The target is a putative antitoxin of the TIGR02293 family, from a bacterial toxin-antitoxin system. The binder is a nanobody, and both chains are numbered sequentially.

Target sequence: MTTLESAVLDATRAEEQILSGIEWAEAEHLAGWLDISILRLAELLQIPPATMTRRKAQGRFTVNESERIVRLARLWFLACQATGSTPGARSWLKRPQYGLNGRVPLEVARLEVGARSVENLLQRIHYGILA

Starting nanobody: QVQLQESGGGLVQAGGSLRLSCAASGSLRRFLAVGWYRQAPGKLRELVAAIFISSKTNYADSVKGRFTISRDNAKNTVYLQMNSLKAEDTAVYYCNAIYFFFFSTQDYWGQGTQVTVSS

Here is the predicted structure of the unmutated complex.
Amino acid sequence: MTTLESAVLDATRAEEQILSGIEWAEAEHLAGWLDISILRLAELLQIPPATMTRRKAQGRFTVNESERIVRLARLWFLACQATGSTPGARSWLKRPQYGLNGRVPLEVARLEVGARSVENLLQRIHYGILA
Amino acid sequence: QVQLQESGGGLVQAGGSLRLSCAASGSLRRFLAVGWYRQAPGKLRELVAAIFISSKTNYADSVKGRFTISRDNAKNTVYLQMNSLKAEDTAVYYCNAIYFFFFSTQDYWGQGTQVTVSS
């Protein structure tokens, strides 16, 4: 069984799952964690609605789409770690952040460079809590 | 730095039950995953059960339906309820917690507690 949790915890598992294609059910889990619709998730992943419908029927995502899914899942778990709770993670990811010049983390993370910025901010927040 | 201490192991007859506890010296609520691994003599250490920061649980196929992982964040403790024990469950059981540290994961391990299931 392959899960987004295993992909986030182990880079080798992430590579294997991305190359095989992330299963549709895992995208549903991710949308549930973030408390957003599948349509909103498709927008964040830059997947057109017609394509998203086809992926549901096919049961799996392409390599490029899977990479974006794992990237967003990683941000979810990092946010859970930094805030200490799932409601805190949801709120943090959906609200403007001073460390992103007032931008919203989920919006910034639509692009790879943005996702890296969000990840870096989450790690600085987390280490500041530890310090 | 978190320290983990297992307890609750021992000798039990097949078909019996044990409950393992893993007490942490600090808060567990920020760990990505906490759980249990086991290692029998001459075998590789294997995952038994994990509970993720999202509260989702994952079990090895060999223990599904028999073992239950839970946690009490107020007590900084993780539990493994082991029912319908079999001889193949005999192993040293280790508590594990996983944490993001910069761009990698860090593992914290307990010292282990022996579980022996007799026929």

The target site is mostly helical, including E5, V8, L9, R74, F77, L78, C80–T83, Q123, H126 and Y127, with M1, G84 and S85 in loops. Nothing here was made or measured: all structures and binding effects are computed. Each trial mutates the parent, the best binder so far.

## Trial 1: CDR1

Would the binder bind better or worse after R30G?

Result: Worse, by prediction. Glycine removes a charged side chain and loosens the backbone, but neither version docks reliably, so contacts cannot explain the loss.

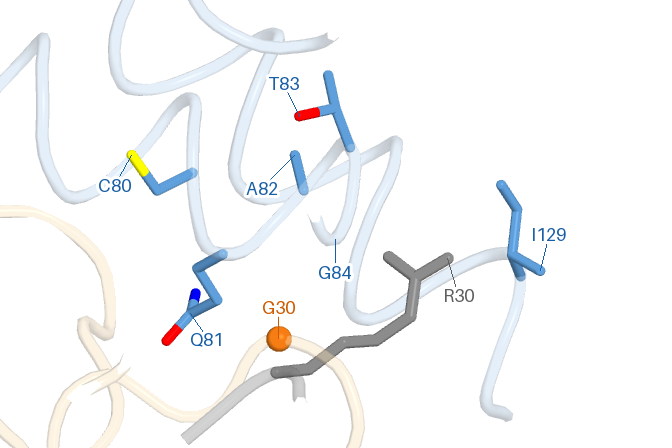
R30G near target Q81, A82 and I129, with the old side chain gray, the new orange and target residues blue. Throughout, dashed lines are the polar contacts of just the one model drawn; the text goes by what most predictions agree on, which may be fewer bonds.

## Trial 2: CDR1

True or false: with R30T, the binder no longer binds as well as the parent.

Result: True, it is predicted to bind less well. Short, polar threonine also leaves the placement uncertain, with no contacts to interpret. Arginine stays.

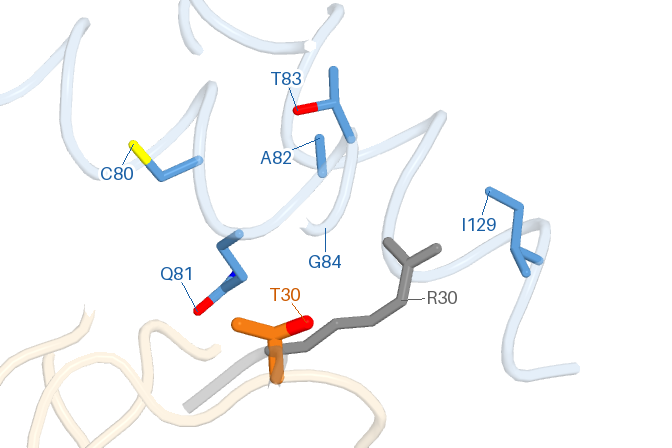
R30T near target Q81, A82 and I129.

## Trial 3: CDR2 and CDR3

Comment on whether S54T, F100L and S104G together favour or disfavour binding.

Result: They favour predicted binding and are carried forward. A credible pose appears, with binder L100 nestled against target V8, R74, F77 and L78 and its backbone hydrogen-bonded to target Q81. Binder T54 only grazes the surface, and G104 makes no lasting contact. Leucine plausibly suits this largely hydrophobic patch, though its contribution is not isolated.

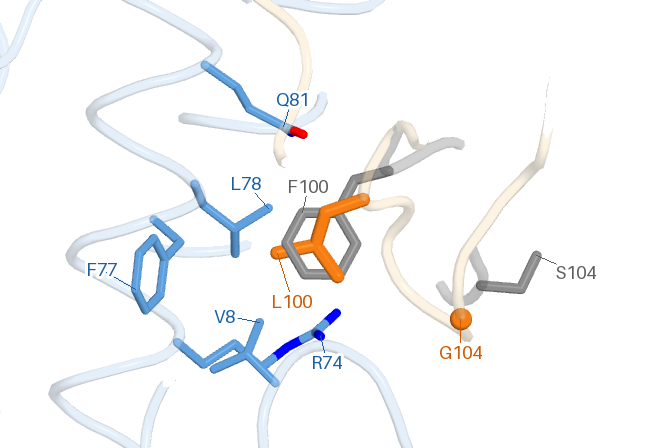
F100L and S104G with target V8, R74, F77, L78 and Q81.

## Trial 4: CDR3

In your opinion, do L100F, F101W and F102V push affinity up or down?

Result: Down, in the model. The pose becomes unreliable, leaving no assurance of the leucine's contacts or the backbone hydrogen bonds from binder 101 and 102 to target R74. Larger rings may crowd the interface, but any of these mutations could be responsible.

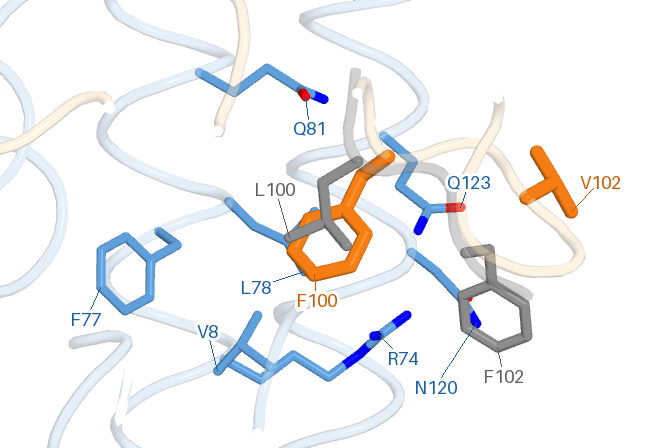
L100F and F102V with target R74, F77, L78 and Q123.

## Trial 5: CDR1

Is A33I something I'd regret ordering, binding-wise?

Result: No, it improves predicted binding and is kept. Alanine has no steady contact, whereas isoleucine reaches target L9, a natural hydrophobic partner. Binder F52 and I98 give up their contacts with that leucine, while T54 settles against target T86.

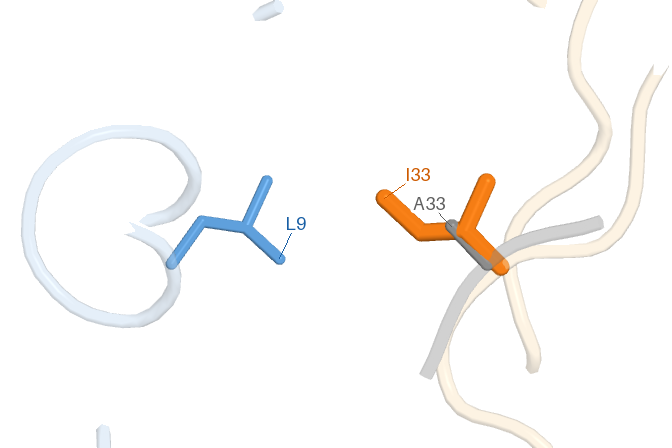
A33I with target L9.

## Trial 6: CDR2 and CDR3

True or false: relative to the parent, I53M, F102I and T105S would favour binding.

Result: False; they are expected to disfavour it. Binder 53 and 102 retain their partners, but S105, lacking threonine's methyl, nearly loses target L9. Binder L32 also loses its backbone hydrogen bond to target Q81. Either loss may contribute.

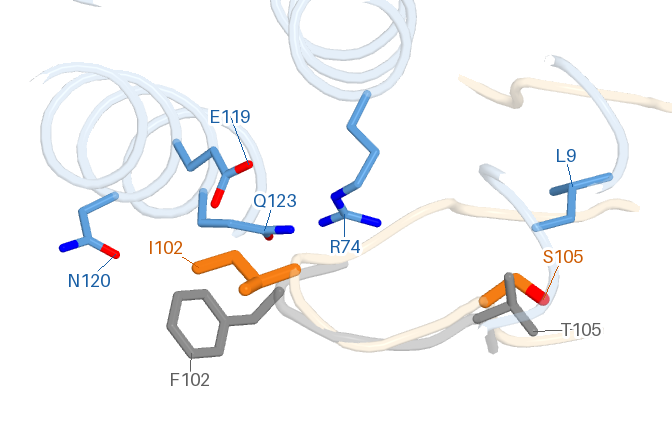
F102I and T105S with target L9, R74, E119 and Q123.

## Trial 7: CDR3

Would binding be better or worse after F102Y?

Result: Neither, it should be similar by prediction, so the parent stays. Both rings lie against target E119 and Q123, with a backbone hydrogen bond to target R74. The added hydroxyl finds no partner, and binder Y99 loses contact with target L130.

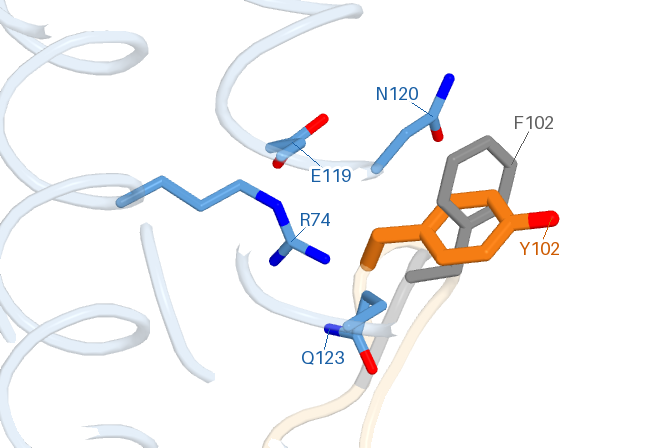
F102Y with target R74, E119 and Q123.

## Trial 8: CDR1 and CDR3

True or false: with R30M, L32Q and L100W, the binder no longer matches the parent's binding.

Result: True, predicted binding is far worse, and docking becomes uncertain. In the parent, binder R30 hydrogen-bonds to the backbone of target Q81 and A82, which methionine's side chain cannot do. Polar glutamine replaces a leucine touching target L9 and F77, and tryptophan may overfill the space beside target V8 and L78. These effects cannot be separated.

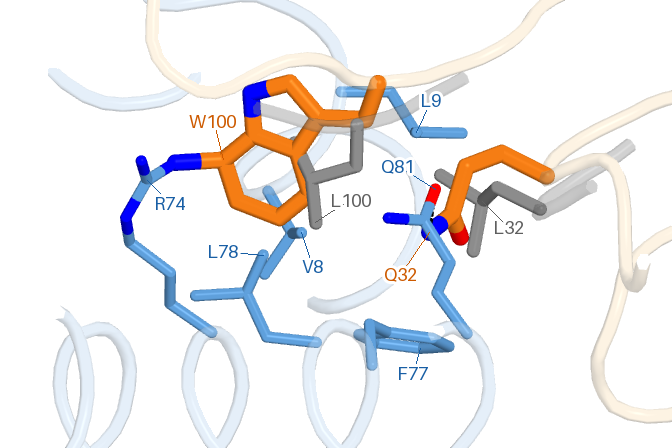
L100W and L32Q with target V8, L9, F77 and L78.

## Trial 9: CDR2

Comment on whether I53V favours or disfavours binding.

Result: It favours computed binding and joins the parent. One carbon shorter, valine keeps target C80 and trades Q81 for G84. Among other shifts, binder L32, F52 and T54 gain contacts with target Q81, F77 and C80, respectively. The smaller side chain may let its neighbours seat better.

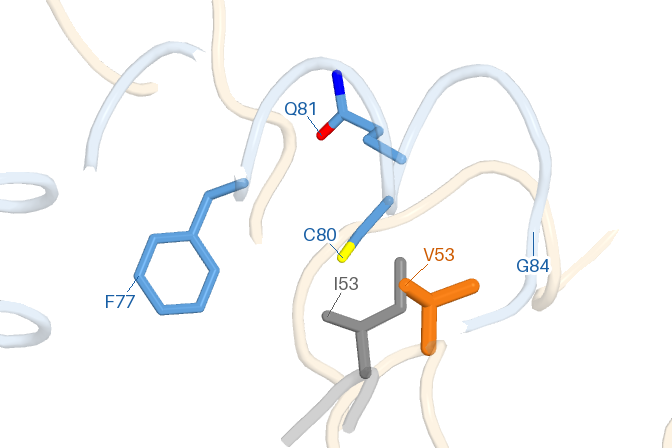
I53V with target C80, Q81 and G84.

## Trial 10: CDR2

Does T54G push affinity up or down?

Result: Down, as modelled. Threonine rests against target C80, S85 and T86, whereas glycine merely brushes the last of these. A small side chain that fills this partly polar spot seems useful.

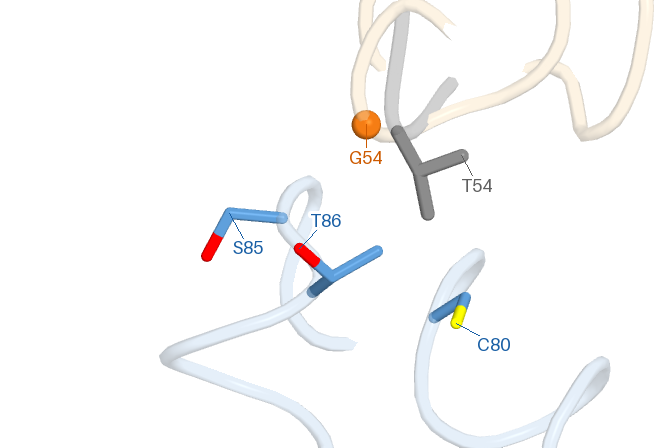
T54G with target C80, S85 and T86.

## Trial 11: CDR1

Would I regret ordering L28I?

Result: No, predicted binding improves, and the mutation is adopted. Leucine has no stable contact, but isoleucine meets hydrophobic target L130. Binder Y99 gains a hydrogen bond to target H126, and R30 shifts from target I129 to G84, so repositioning may share the credit.

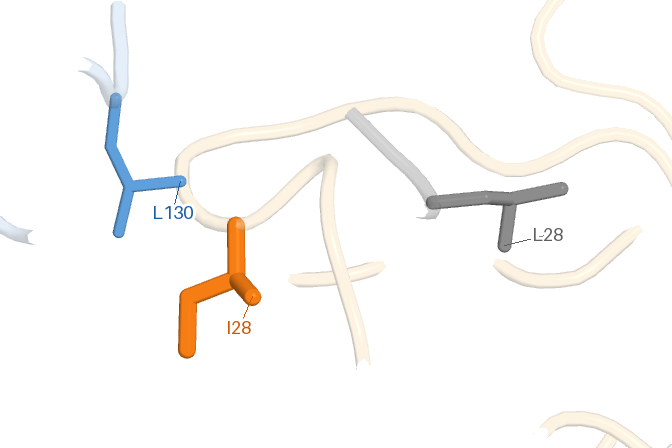
L28I with target L130, the old binder overlaid on the new pose.

## Trial 12: CDR3

True or false: I98R, Y99E and D107S would together favour binding.

Result: True, in the prediction, and all are kept. Their own contacts do not explain it: binder R98 skims target L9, E99 loses tyrosine's hydrogen bonds to target Q123 and H126, and S107 stays clear.

The gain may lie in CDR1. Although binder I28 leaves target L130, binder R29 takes over from R30 in bonding to the backbone of target Q81 and A82. The backbone of R30 now bonds to target H126.

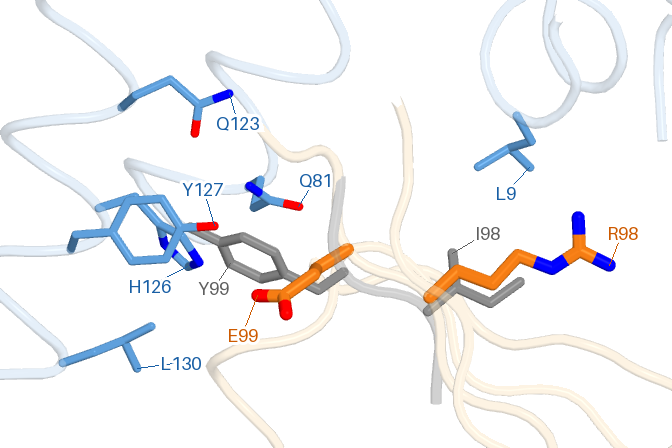
Y99E and I98R with target L9, Q81, Q123 and H126.

## Trial 13: CDR3

Is binding better or worse after F103Y?

Result: Neither; predicted binding is about the same, and the parent stays. Either ring only brushes target R74 and E119, so the hydroxyl probably has little to act on.

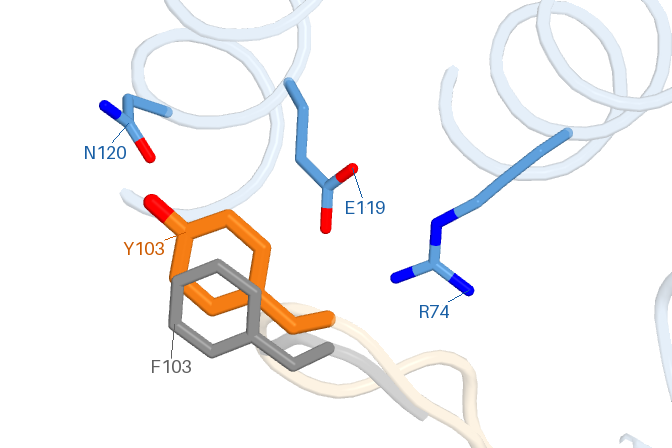
F103Y with target R74 and E119.

## Trial 14: CDR1 and CDR3

True or false: with I33L, F102S and F103L, the binder falls short of the parent.

Result: True, by a large predicted margin. Binder L33 scarcely reaches target L9, S102 loses the ring's contact with target Q123, and L103 remains peripheral. The backbone hydrogen bond to target R74 moves from binder 104 to 102. Lost packing is a plausible cause, though no single mutation can be blamed.

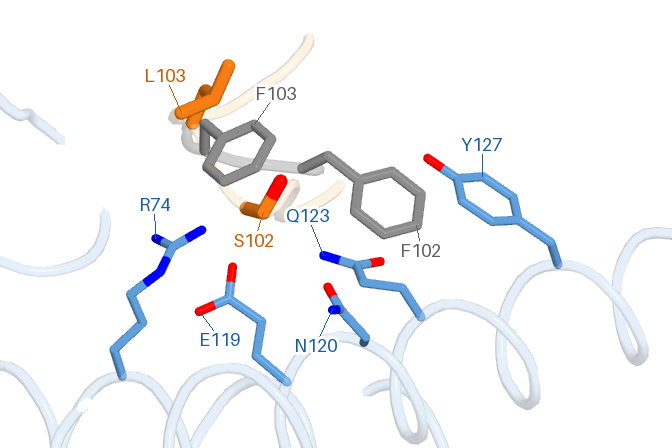
F102S and F103L with target R74, E119 and Q123.

## Trial 15: CDR2

Comment on whether F52L favours or disfavours binding.

Result: It strongly disfavours modelled binding. Leucine keeps target E5 but loses F77, and binder R29 and R30 lose their hydrogen bonds to target Q81, A82 and H126. The aromatic contact may hold the binder where CDR1 can form those bonds.

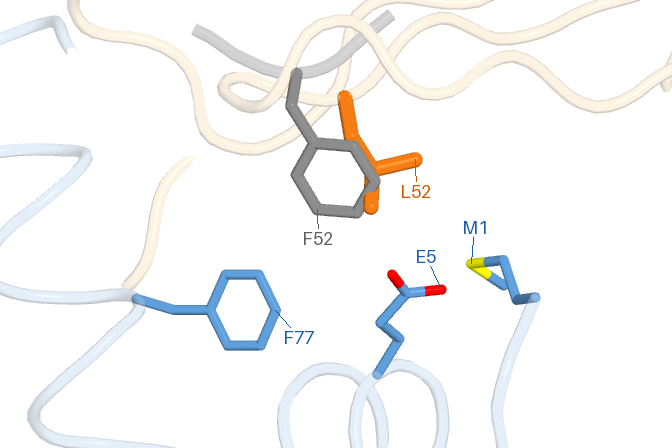
F52L with target M1, E5 and F77.

## Trial 16: CDR1

Which way does R29D push affinity?

Result: Down, by prediction. Arginine donates hydrogen bonds to the backbone of target Q81 and A82, near a helix end where exposed carbonyls welcome positive charge. Short, negative aspartate cannot substitute and makes no persistent contact.

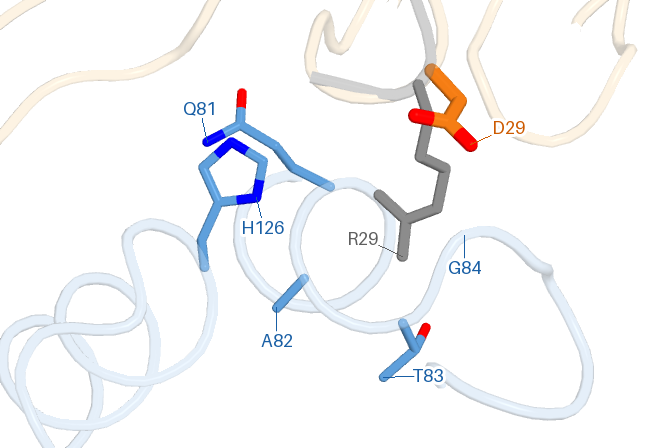
R29D with target Q81, A82 and G84.

## Trial 17: CDR2

Is V53I an order I'd regret?

Result: Probably; predicted binding gets much worse. Isoleucine still touches target C80 and G84, but binder R29 and R30 lose the same hydrogen bonds as in trial 15. The extra carbon may displace the binder, consistent with valine's advantage in trial 9.

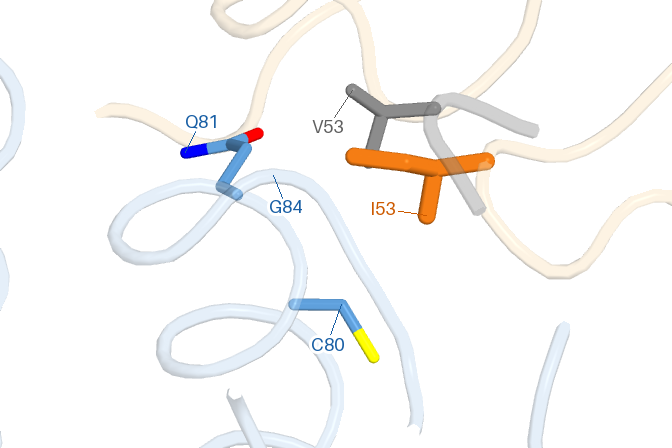
V53I with target C80, Q81 and G84.

## Trial 18: CDR3

True or false: relative to the parent, G104W would favour binding.

Result: False; predicted binding is about unchanged, and the parent stays. Glycine's backbone hydrogen bond to target R74 gives way to a glancing contact, suggesting that this position tolerates bulk and the bond is dispensable.

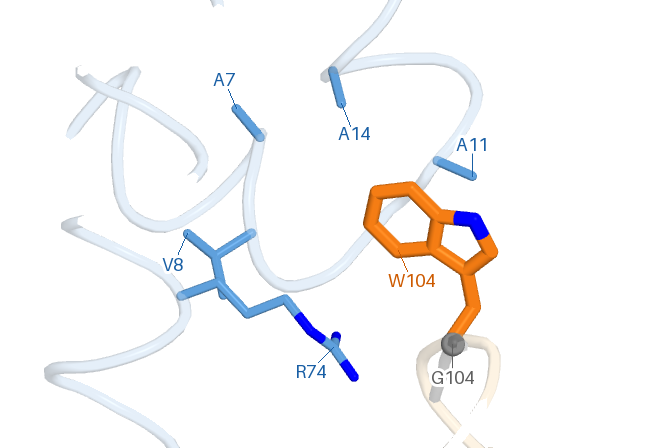
G104W with target V8, A11 and R74.

## What the target wants

The best design is that of trial 12, carrying L28I, A33I, I53V, S54T, I98R, Y99E, F100L, S104G and D107S. It has a confidently modelled interface and is predicted to bind far better than the start.

Final sequence: QVQLQESGGGLVQAGGSLRLSCAASGSIRRFLIVGWYRQAPGKLRELVAAIFVTSKTNYADSVKGRFTISRDNAKNTVYLQMNSLKAEDTAVYYCNARELFFFGTQSYWGQGTQVTVSS

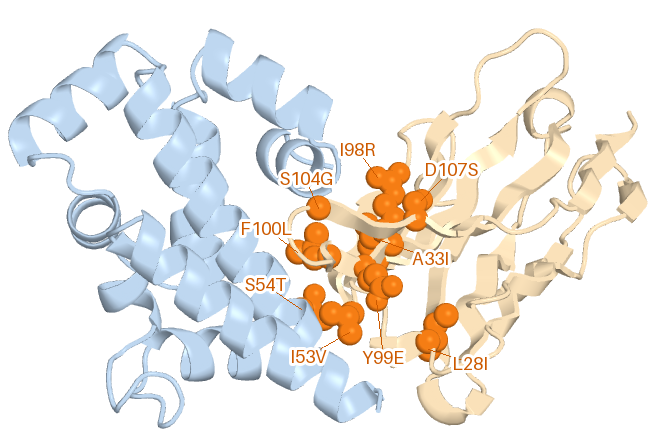
The final complex, target pale blue and binder pale orange, with side chains that differ from the start as orange spheres.

The predictions favour hydrophobic coverage of target V8, L9, F77 and L78, supplied by binder L100, L32, I33, F52 and T105. Single mutations support isoleucine at 33 and an aromatic ring at 52. Around target C80, they favour compact valine at binder 53 and threonine at 54. Isoleucine is also preferred at 28, although its contact does not persist.

Polar contacts border this core. Binder R29 bonds to the backbone of target Q81 and A82, the R30 backbone to target H126, and the F101 backbone to target R74. Binder K56 forms a salt bridge with target E5, untested by mutation. Either phenylalanine or tyrosine serves at binder 102, against target Q123, while 103 and 104 appear tolerant.

The predictions argue against aspartate at binder 29, glycine or threonine at 30, leucine at 52, extra bulk at 53 and glycine at 54. Large aromatics at 100 and non-aromatic residues at 102 are also suspect, though they were only tried alongside other mutations.